# A nanobody against an acidic patch on a DNA methyltransferase

A lone methionine, among leucines and many acidic side chains, marked this site on an adenine-specific DNA methyltransferase from Bacillota. The binder was a 118-residue nanobody. Every structure and binding effect described here was computed, not measured.

Target sequence: MSEQVTTIQQALWNSANVLRSKMDANEYKNYTLGIIFYKFLSDQLLEKTCDLMGEDFVDLNQAQALYEETYYDEEDGEDLLNELRYTYSYTIHPDFTFTKFMEKINDNNFMLEELAQGFRDIERSHPDFENLFEDVDLMSRRLGPTPQKRNQTITAVMKELAGLNFAKNADLLGDAYEFLLGQFASESGKKAGEFYTPQPVSELMTRIAIQGKEDKLGLTAYDPTMGFRVIIVIEANSYVNIRSSRLLPKFKTQKINSWCAA

Starting nanobody: QVQLVESGGGLVRPGGSLRLSCAASGSDRSIYRMGWYRQAPGKQRELVARIRRRGTTKYADSVKGRFTISRDNAKNAVYLQMNSLKPEDTAVYYCNAYLFPSRENEYWGQGTQVTVSS

The two are predicted to dock like this:
């Protein structure tokens, strides 16, 4: 019950406030979710680096330093990247982690194009991730009339999201999706159950959730304490049925079993 | 399949010095991290010092300034120079090695006794 659990709604609300005067709810939701998701992928990779190297995870700055050290190590760097690609199907260059971006923001050296490159690097990592960030147009004039203003706008959003701690709350990403989908439905007049997560996001979340457990996926699905509850969907028509393990554990387990036929 | 062979332990008077050595065999590359732990009778094993392949070190507060860890990457060997020894340093000292990925690749030596006594 870290501050991260109680601040997720405040972080999302503050991010929306940065964007609300510039775009409608459907649009600012896409930016907020995209950036949260990028932060999640970045933080997850840093935590895994600590695990692979046998080091305790203390905080993101120390994990970043370890990742940089190992990435450039002549003997372990390539092996680290191979393990990360095997585990997650993506990697993020040490200069493009969310943690590194926050360092650059604090030093007034962040360039929005670097985040855009980070998005493209993840999308190119696997055919299933193509267009993963297509709804997040970092070059849109809605973010600002000049590149400098767009950089400032995205920096403001990133600052509001920087305090989220996925390491202490595995369900934080799912909570963010549920909150934003509810806000989108309320503002558009649609019911929350009429929305779904894009398939590339669902596929990547599934790969992350089954890391190292591919031969035991069915057993994980029967575990009433399943550690993931966000989108575990191979096909889009299953999103509604498994959107939260806390709410529908038996229903989710049944759907996961039908999905694990691979 | 790494094996660690320790040497250098023994009996020494307070204020004296010892140098522990540990050599690893069975690895075809430099080991990511090597170090020394110690266990006194009735106490839990504790870190003394460790050193990564690139030279980053960590020391227990109780030994800072008195002990120096170093390593020879080509030989997969780690050394602990122990100066100004105190009776409180009396323990079995264990060599430790981690390879990538560390989850199933941690190795321990058999231990060498260090006794600091008048």

Numbering runs sequentially along each chain, without an antibody scheme. At the outset, the binder's Tyr32 and Phe100 rested against that methionine, Met53, while arginines in CDR1 and CDR2 formed salt bridges with the target's carboxylates. Each variant was made from the best design so far, the parent sequence.

## 1. Arg103Tyr

Arg103Tyr, in CDR3, was predicted to impair binding and was dropped. The arginine had no lasting contact with the target, and the variant could not be placed reliably, so the contacts left the loss unexplained.

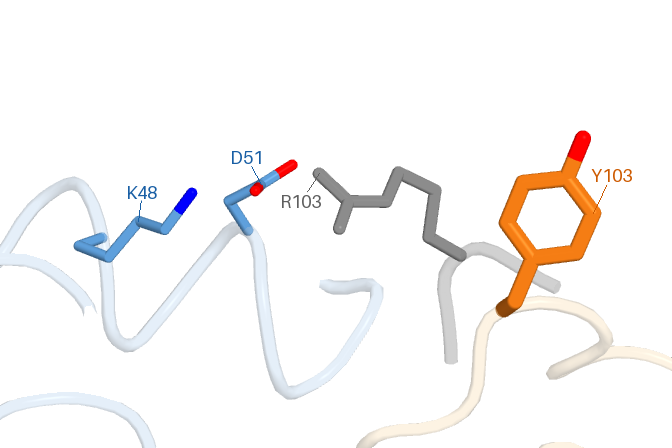
Arg103Tyr laid onto the parent's pose, with the old side chain gray, the new one orange, and target Lys48 and Asp51 blue. Here and below, any dashes link polar atoms that lie close in one sampled model; some don't hold up in repeat predictions, and the text doesn't count them.

## 2. Arg54Ser

Arg54Ser, in CDR2, gave a predicted gain and entered the parent sequence. The arginine had leaned on target Asp73 without a salt bridge, whereas serine hydrogen-bonded to target Glu69, as binder Thr56 now did too. Binder Arg53 lost its bridge to target Glu75 but reached Asp73. A small, neutral donor probably let the loop settle against Glu69.

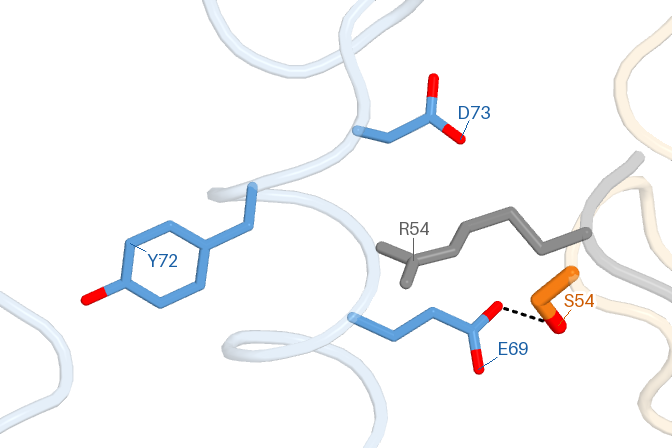
Arg54Ser with target Glu69, Tyr72 and Asp73.

## 3. Ser30Lys, Tyr32Asn and Phe100Asn

With Ser30Lys and Tyr32Asn in CDR1 and Phe100Asn in CDR3, predicted binding was weaker, and the parent stood. Position 30 only grazed target Glu75 either way. The asparagines hydrogen-bonded to target Asp76 and Asp79, but the rings' contacts with Leu52, Met53 and Leu80 vanished. Lost hydrophobic burial was a plausible cause, though no mutation was isolated.

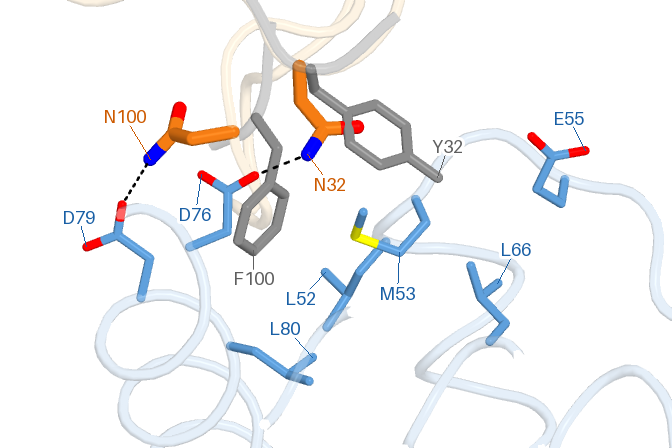
Phe100Asn and Tyr32Asn with target residues including Met53, Asp76, Asp79 and Leu80.

## 4. Arg53Lys

The CDR2 mutation Arg53Lys was superior by the score and was kept. Arginine had bridged target Asp73 and Asp76; lysine held both and added Glu75, which also gained a backbone hydrogen bond with binder Ser30. The compact ammonium group may have fitted this acidic cluster better than a broad guanidinium.

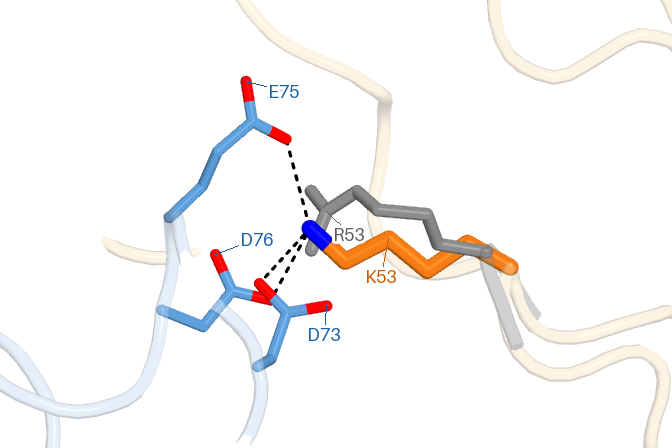
Arg53Lys with target Asp73, Glu75 and Asp76.

## 5. Tyr32Glu

Tyr32Glu brought a large predicted loss and was discarded. Glutamate still touched target Met53, but gave up tyrosine's hydrogen bond to Glu55 and sat close to Glu69 and Asp76, which probably repelled it. Binder Ser30 also lost its backbone hydrogen bond.

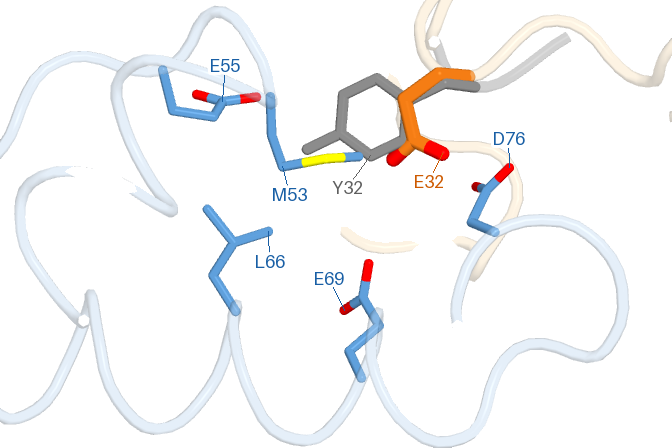
Tyr32Glu with target Met53, Glu55, Leu66, Glu69 and Asp76.

## 6. Tyr32Asp

The Tyr32Asp variant was less likely to bind, by the model, so tyrosine stayed. Aspartate kept contact with target Met53, lost Glu55 and lay near Asp76. Being shorter, it may have escaped repulsion from Glu69, which would fit a smaller penalty than glutamate's.

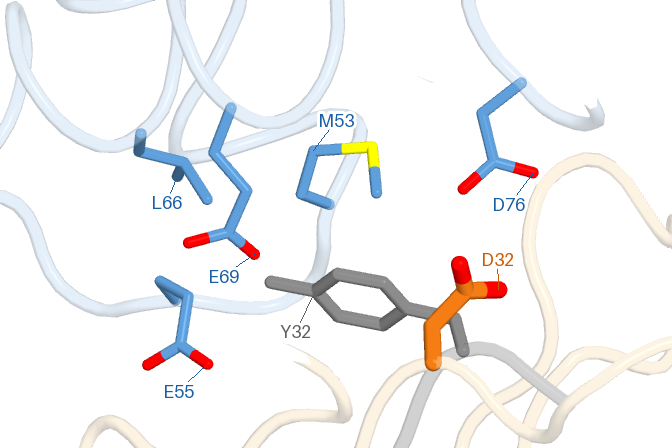
Tyr32Asp with target Met53, Glu55, Leu66, Glu69 and Asp76.

## 7. Asp28Ser, Lys58Asn and Tyr98Phe

Asp28Ser, Lys58Asn and Tyr98Phe, one in each CDR, left predicted binding about the same and were not adopted. Position 28 had no steady contact before or after, and Lys58 had merely brushed target Asp56. Phe98 lay against target Met53 and Gly54 as tyrosine had, suggesting that the lost hydrogen bond to the Gly54 backbone mattered little.

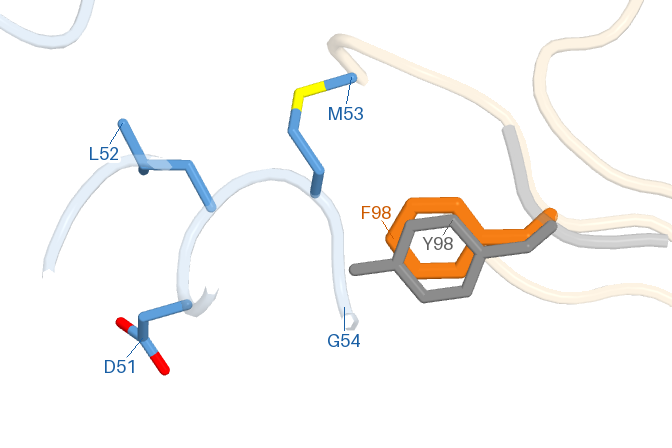
Tyr98Phe with target Asp51, Leu52, Met53 and Gly54.

## 8. Ser30Arg, Arg33Glu and Lys53Arg

Together, Ser30Arg, Arg33Glu and Lys53Arg were far inferior by the score, and none was kept. No dependable pose emerged. In the parent, Ser30 and Lys53 had engaged target Glu75, and Arg33 of CDR1 had bridged Glu55. Reversing the charge beside Glu55 was the obvious suspect, but the variant also undid the favorable lysine, so blame could not be assigned.

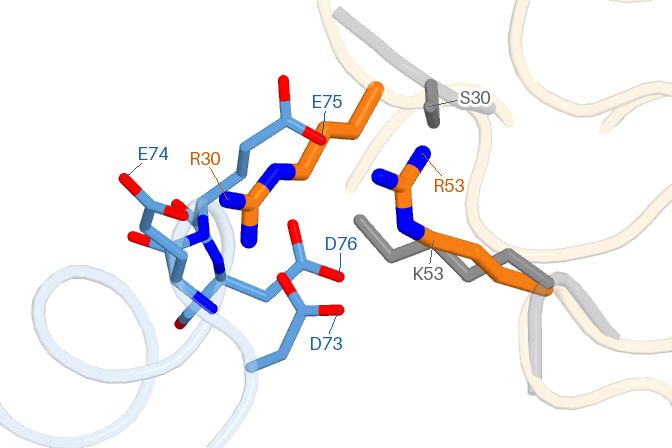
Lys53Arg and Ser30Arg laid onto the parent's pose, with target Asp73, Glu74, Glu75 and Asp76.

## 9. Tyr32Phe

Tyr32Phe made no appreciable difference to predicted binding, and the parent was retained. Without the hydroxyl, the ring lost its hydrogen bond to target Glu55 but stayed on Met53 and reached Leu66. The ring therefore seemed the more important part of this tyrosine.

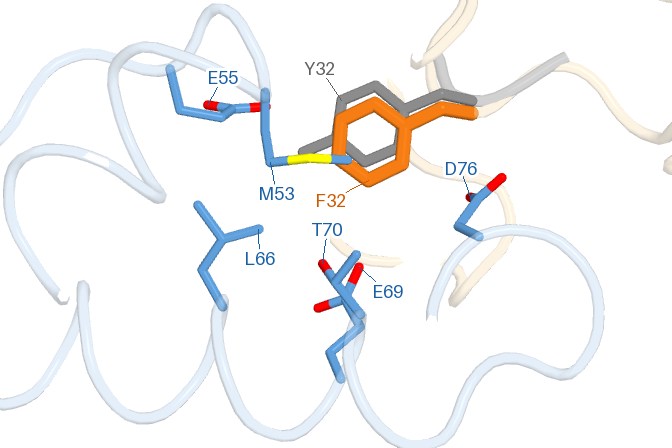
Tyr32Phe with target residues including Met53, Glu55 and Leu66.

## 10. Arg50Val

Arg50Val, in CDR2, was about level by the score and was not carried forward. The salt bridge to target Glu55 disappeared, and valine made no lasting contact in its place. Binder Arg33 and Arg52 also paired with Glu55, perhaps making Arg50 redundant.

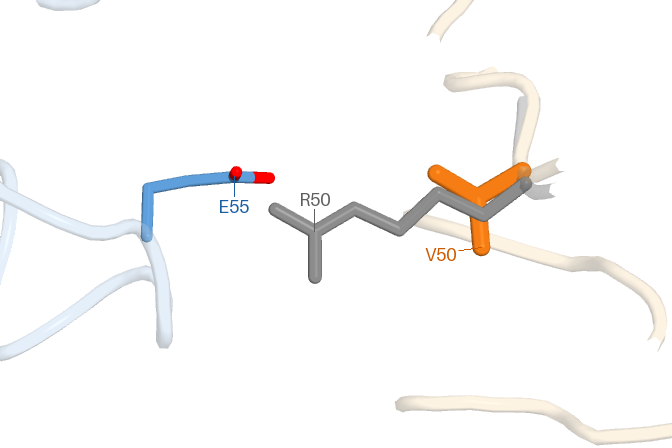
Arg50Val with target Glu55.

## 11. Arg29Asn

Predicted binding weakened with Arg29Asn, in CDR1, so arginine remained. Asparagine still rested against target Glu75 but lost the hydrogen bond to its backbone and the salt bridges to Asp76 and Asp79. Both reach and positive charge apparently helped in this parent.

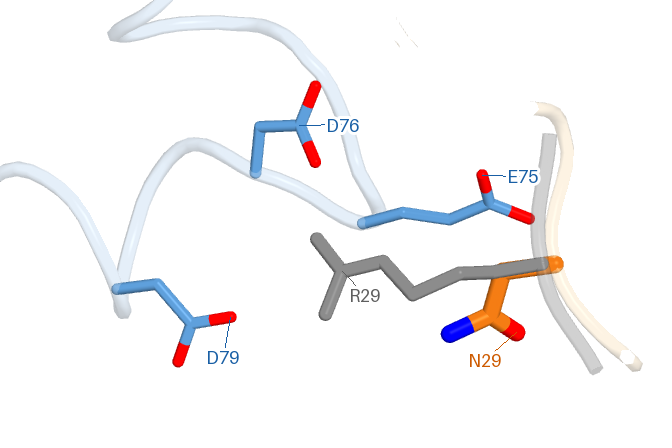
Arg29Asn with target Glu75, Asp76 and Asp79.

## 12. Ser54Glu

Ser54Glu was predicted to impair binding severely and was rejected. Where serine had hydrogen-bonded to target Glu69, glutamate pressed a like charge against it, probably turning an attraction into a repulsion.

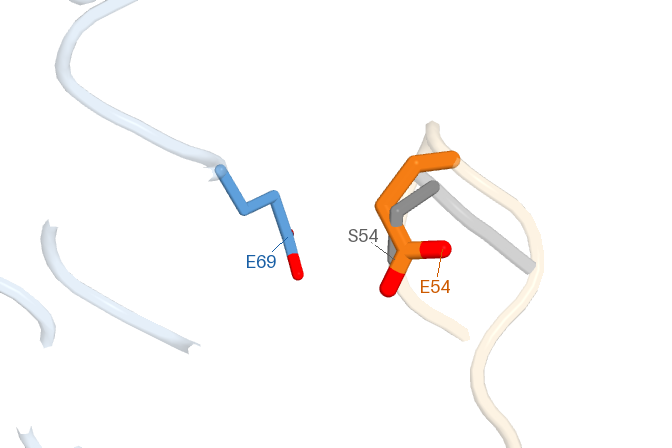
Ser54Glu with target Glu69.

## 13. Tyr98Phe, Ser102Gly and Glu106Asp

The CDR3 mutations Tyr98Phe, Ser102Gly and Glu106Asp were predicted to improve binding, and all joined the parent sequence. Phe98 stayed against target Met53 and Gly54 without tyrosine's hydrogen bond, Gly102 skimmed target Glu83, and position 106 still had no steady contact.

Farther off, binder Ser30 gained contact with target Glu75 and a hydrogen bond to Asp76, while binder Arg29 let go of both residues. Glycine's flexibility might have allowed a small repositioning, but the contacts did not clearly explain the gain, and no single mutation could be credited.

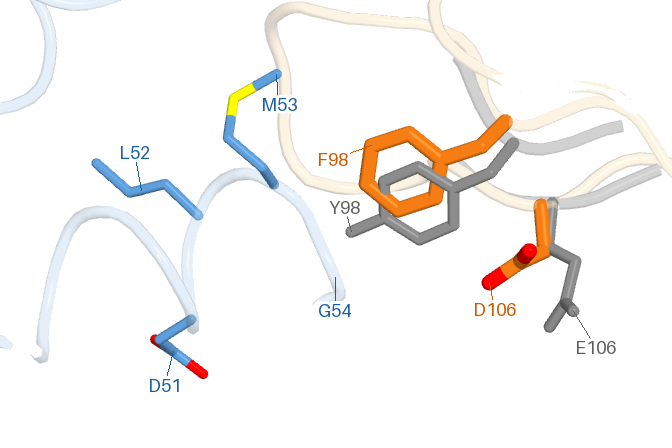
Tyr98Phe and Glu106Asp with target Asp51, Leu52, Met53 and Gly54.

## 14. Phe98Met

Phe98Met made the nanobody far less likely to bind, by the model, and was dropped. Methionine only grazed target Leu52, Met53 and Gly54, and binder Phe100 lost target Glu83. Binder Arg29 also took back its earlier contacts from Ser30. A flat, rigid ring probably covered the surface at Gly54 better than a flexible chain could.

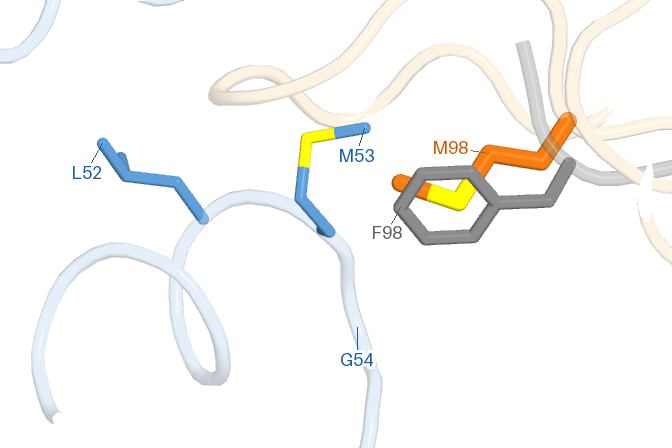
Phe98Met with target Leu52, Met53 and Gly54.

## 15. Arg33Ser

With Arg33Ser, predicted binding was much weaker, and the parent stood. Arginine had bridged target Glu55 and hydrogen-bonded to the backbone of Met53 and Gly54; serine held none of them. Binder Phe100 again lost target Glu83, and Arg29 again took over from Ser30. Those backbone bonds may explain why Arg33 mattered more than Arg50, which shared its salt-bridge partner.

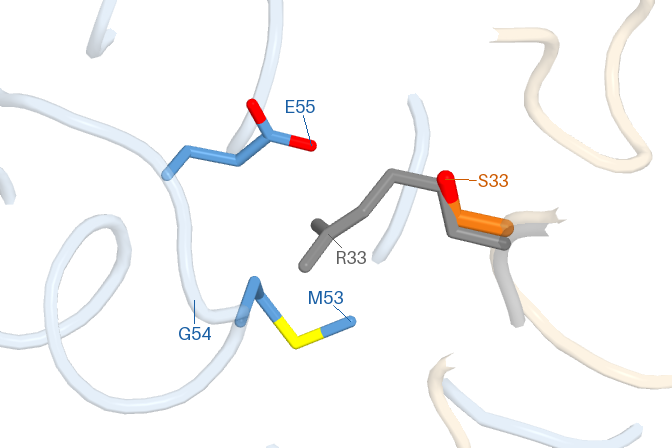
Arg33Ser with target Met53, Gly54 and Glu55.

## The final design and what the target favors

The best design was variant 13, carrying Arg53Lys, Arg54Ser, Tyr98Phe, Ser102Gly and Glu106Asp. It was far superior to the start by the score, and its interface was predicted with confidence.

Final nanobody: QVQLVESGGGLVRPGGSLRLSCAASGSDRSIYRMGWYRQAPGKQRELVARIRKSGTTKYADSVKGRFTISRDNAKNAVYLQMNSLKPEDTAVYYCNAFLFPGRENDYWGQGTQVTVSS

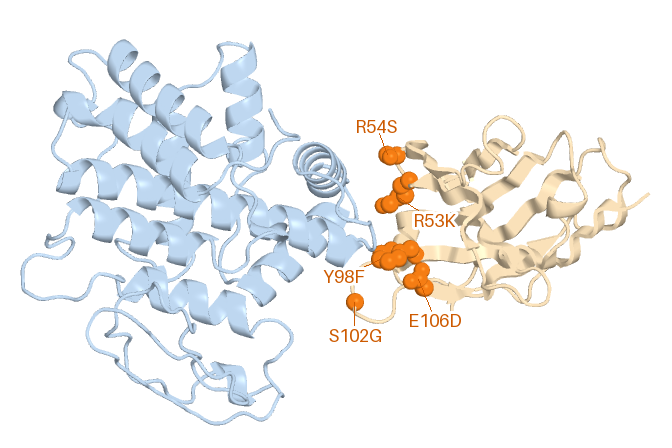
The final complex, with the target pale blue, the binder pale orange and the side chains that differ from the start as orange spheres.

The predictions favored aromatic rings around target Met53. Tyrosine or phenylalanine served at binder positions 32 and 98, and Phe100 extended the contact to target Leu80, though it was never mutated alone.

Around that core, they favored well-placed polar groups: Arg33 against target Glu55 and the adjacent backbone, Lys53 among target Asp73, Glu75 and Asp76, and a small donor, Ser54, at target Glu69. Not every positive charge counted equally. Binder Arg50 was replaceable, and Arg29 helped in an earlier parent but was not among the final contacts.

The changes to avoid, by the model, were acidic side chains at binder positions 32 and 54, a flexible chain in place of the ring at 98, tyrosine at 103, and the loss of arginine at 33.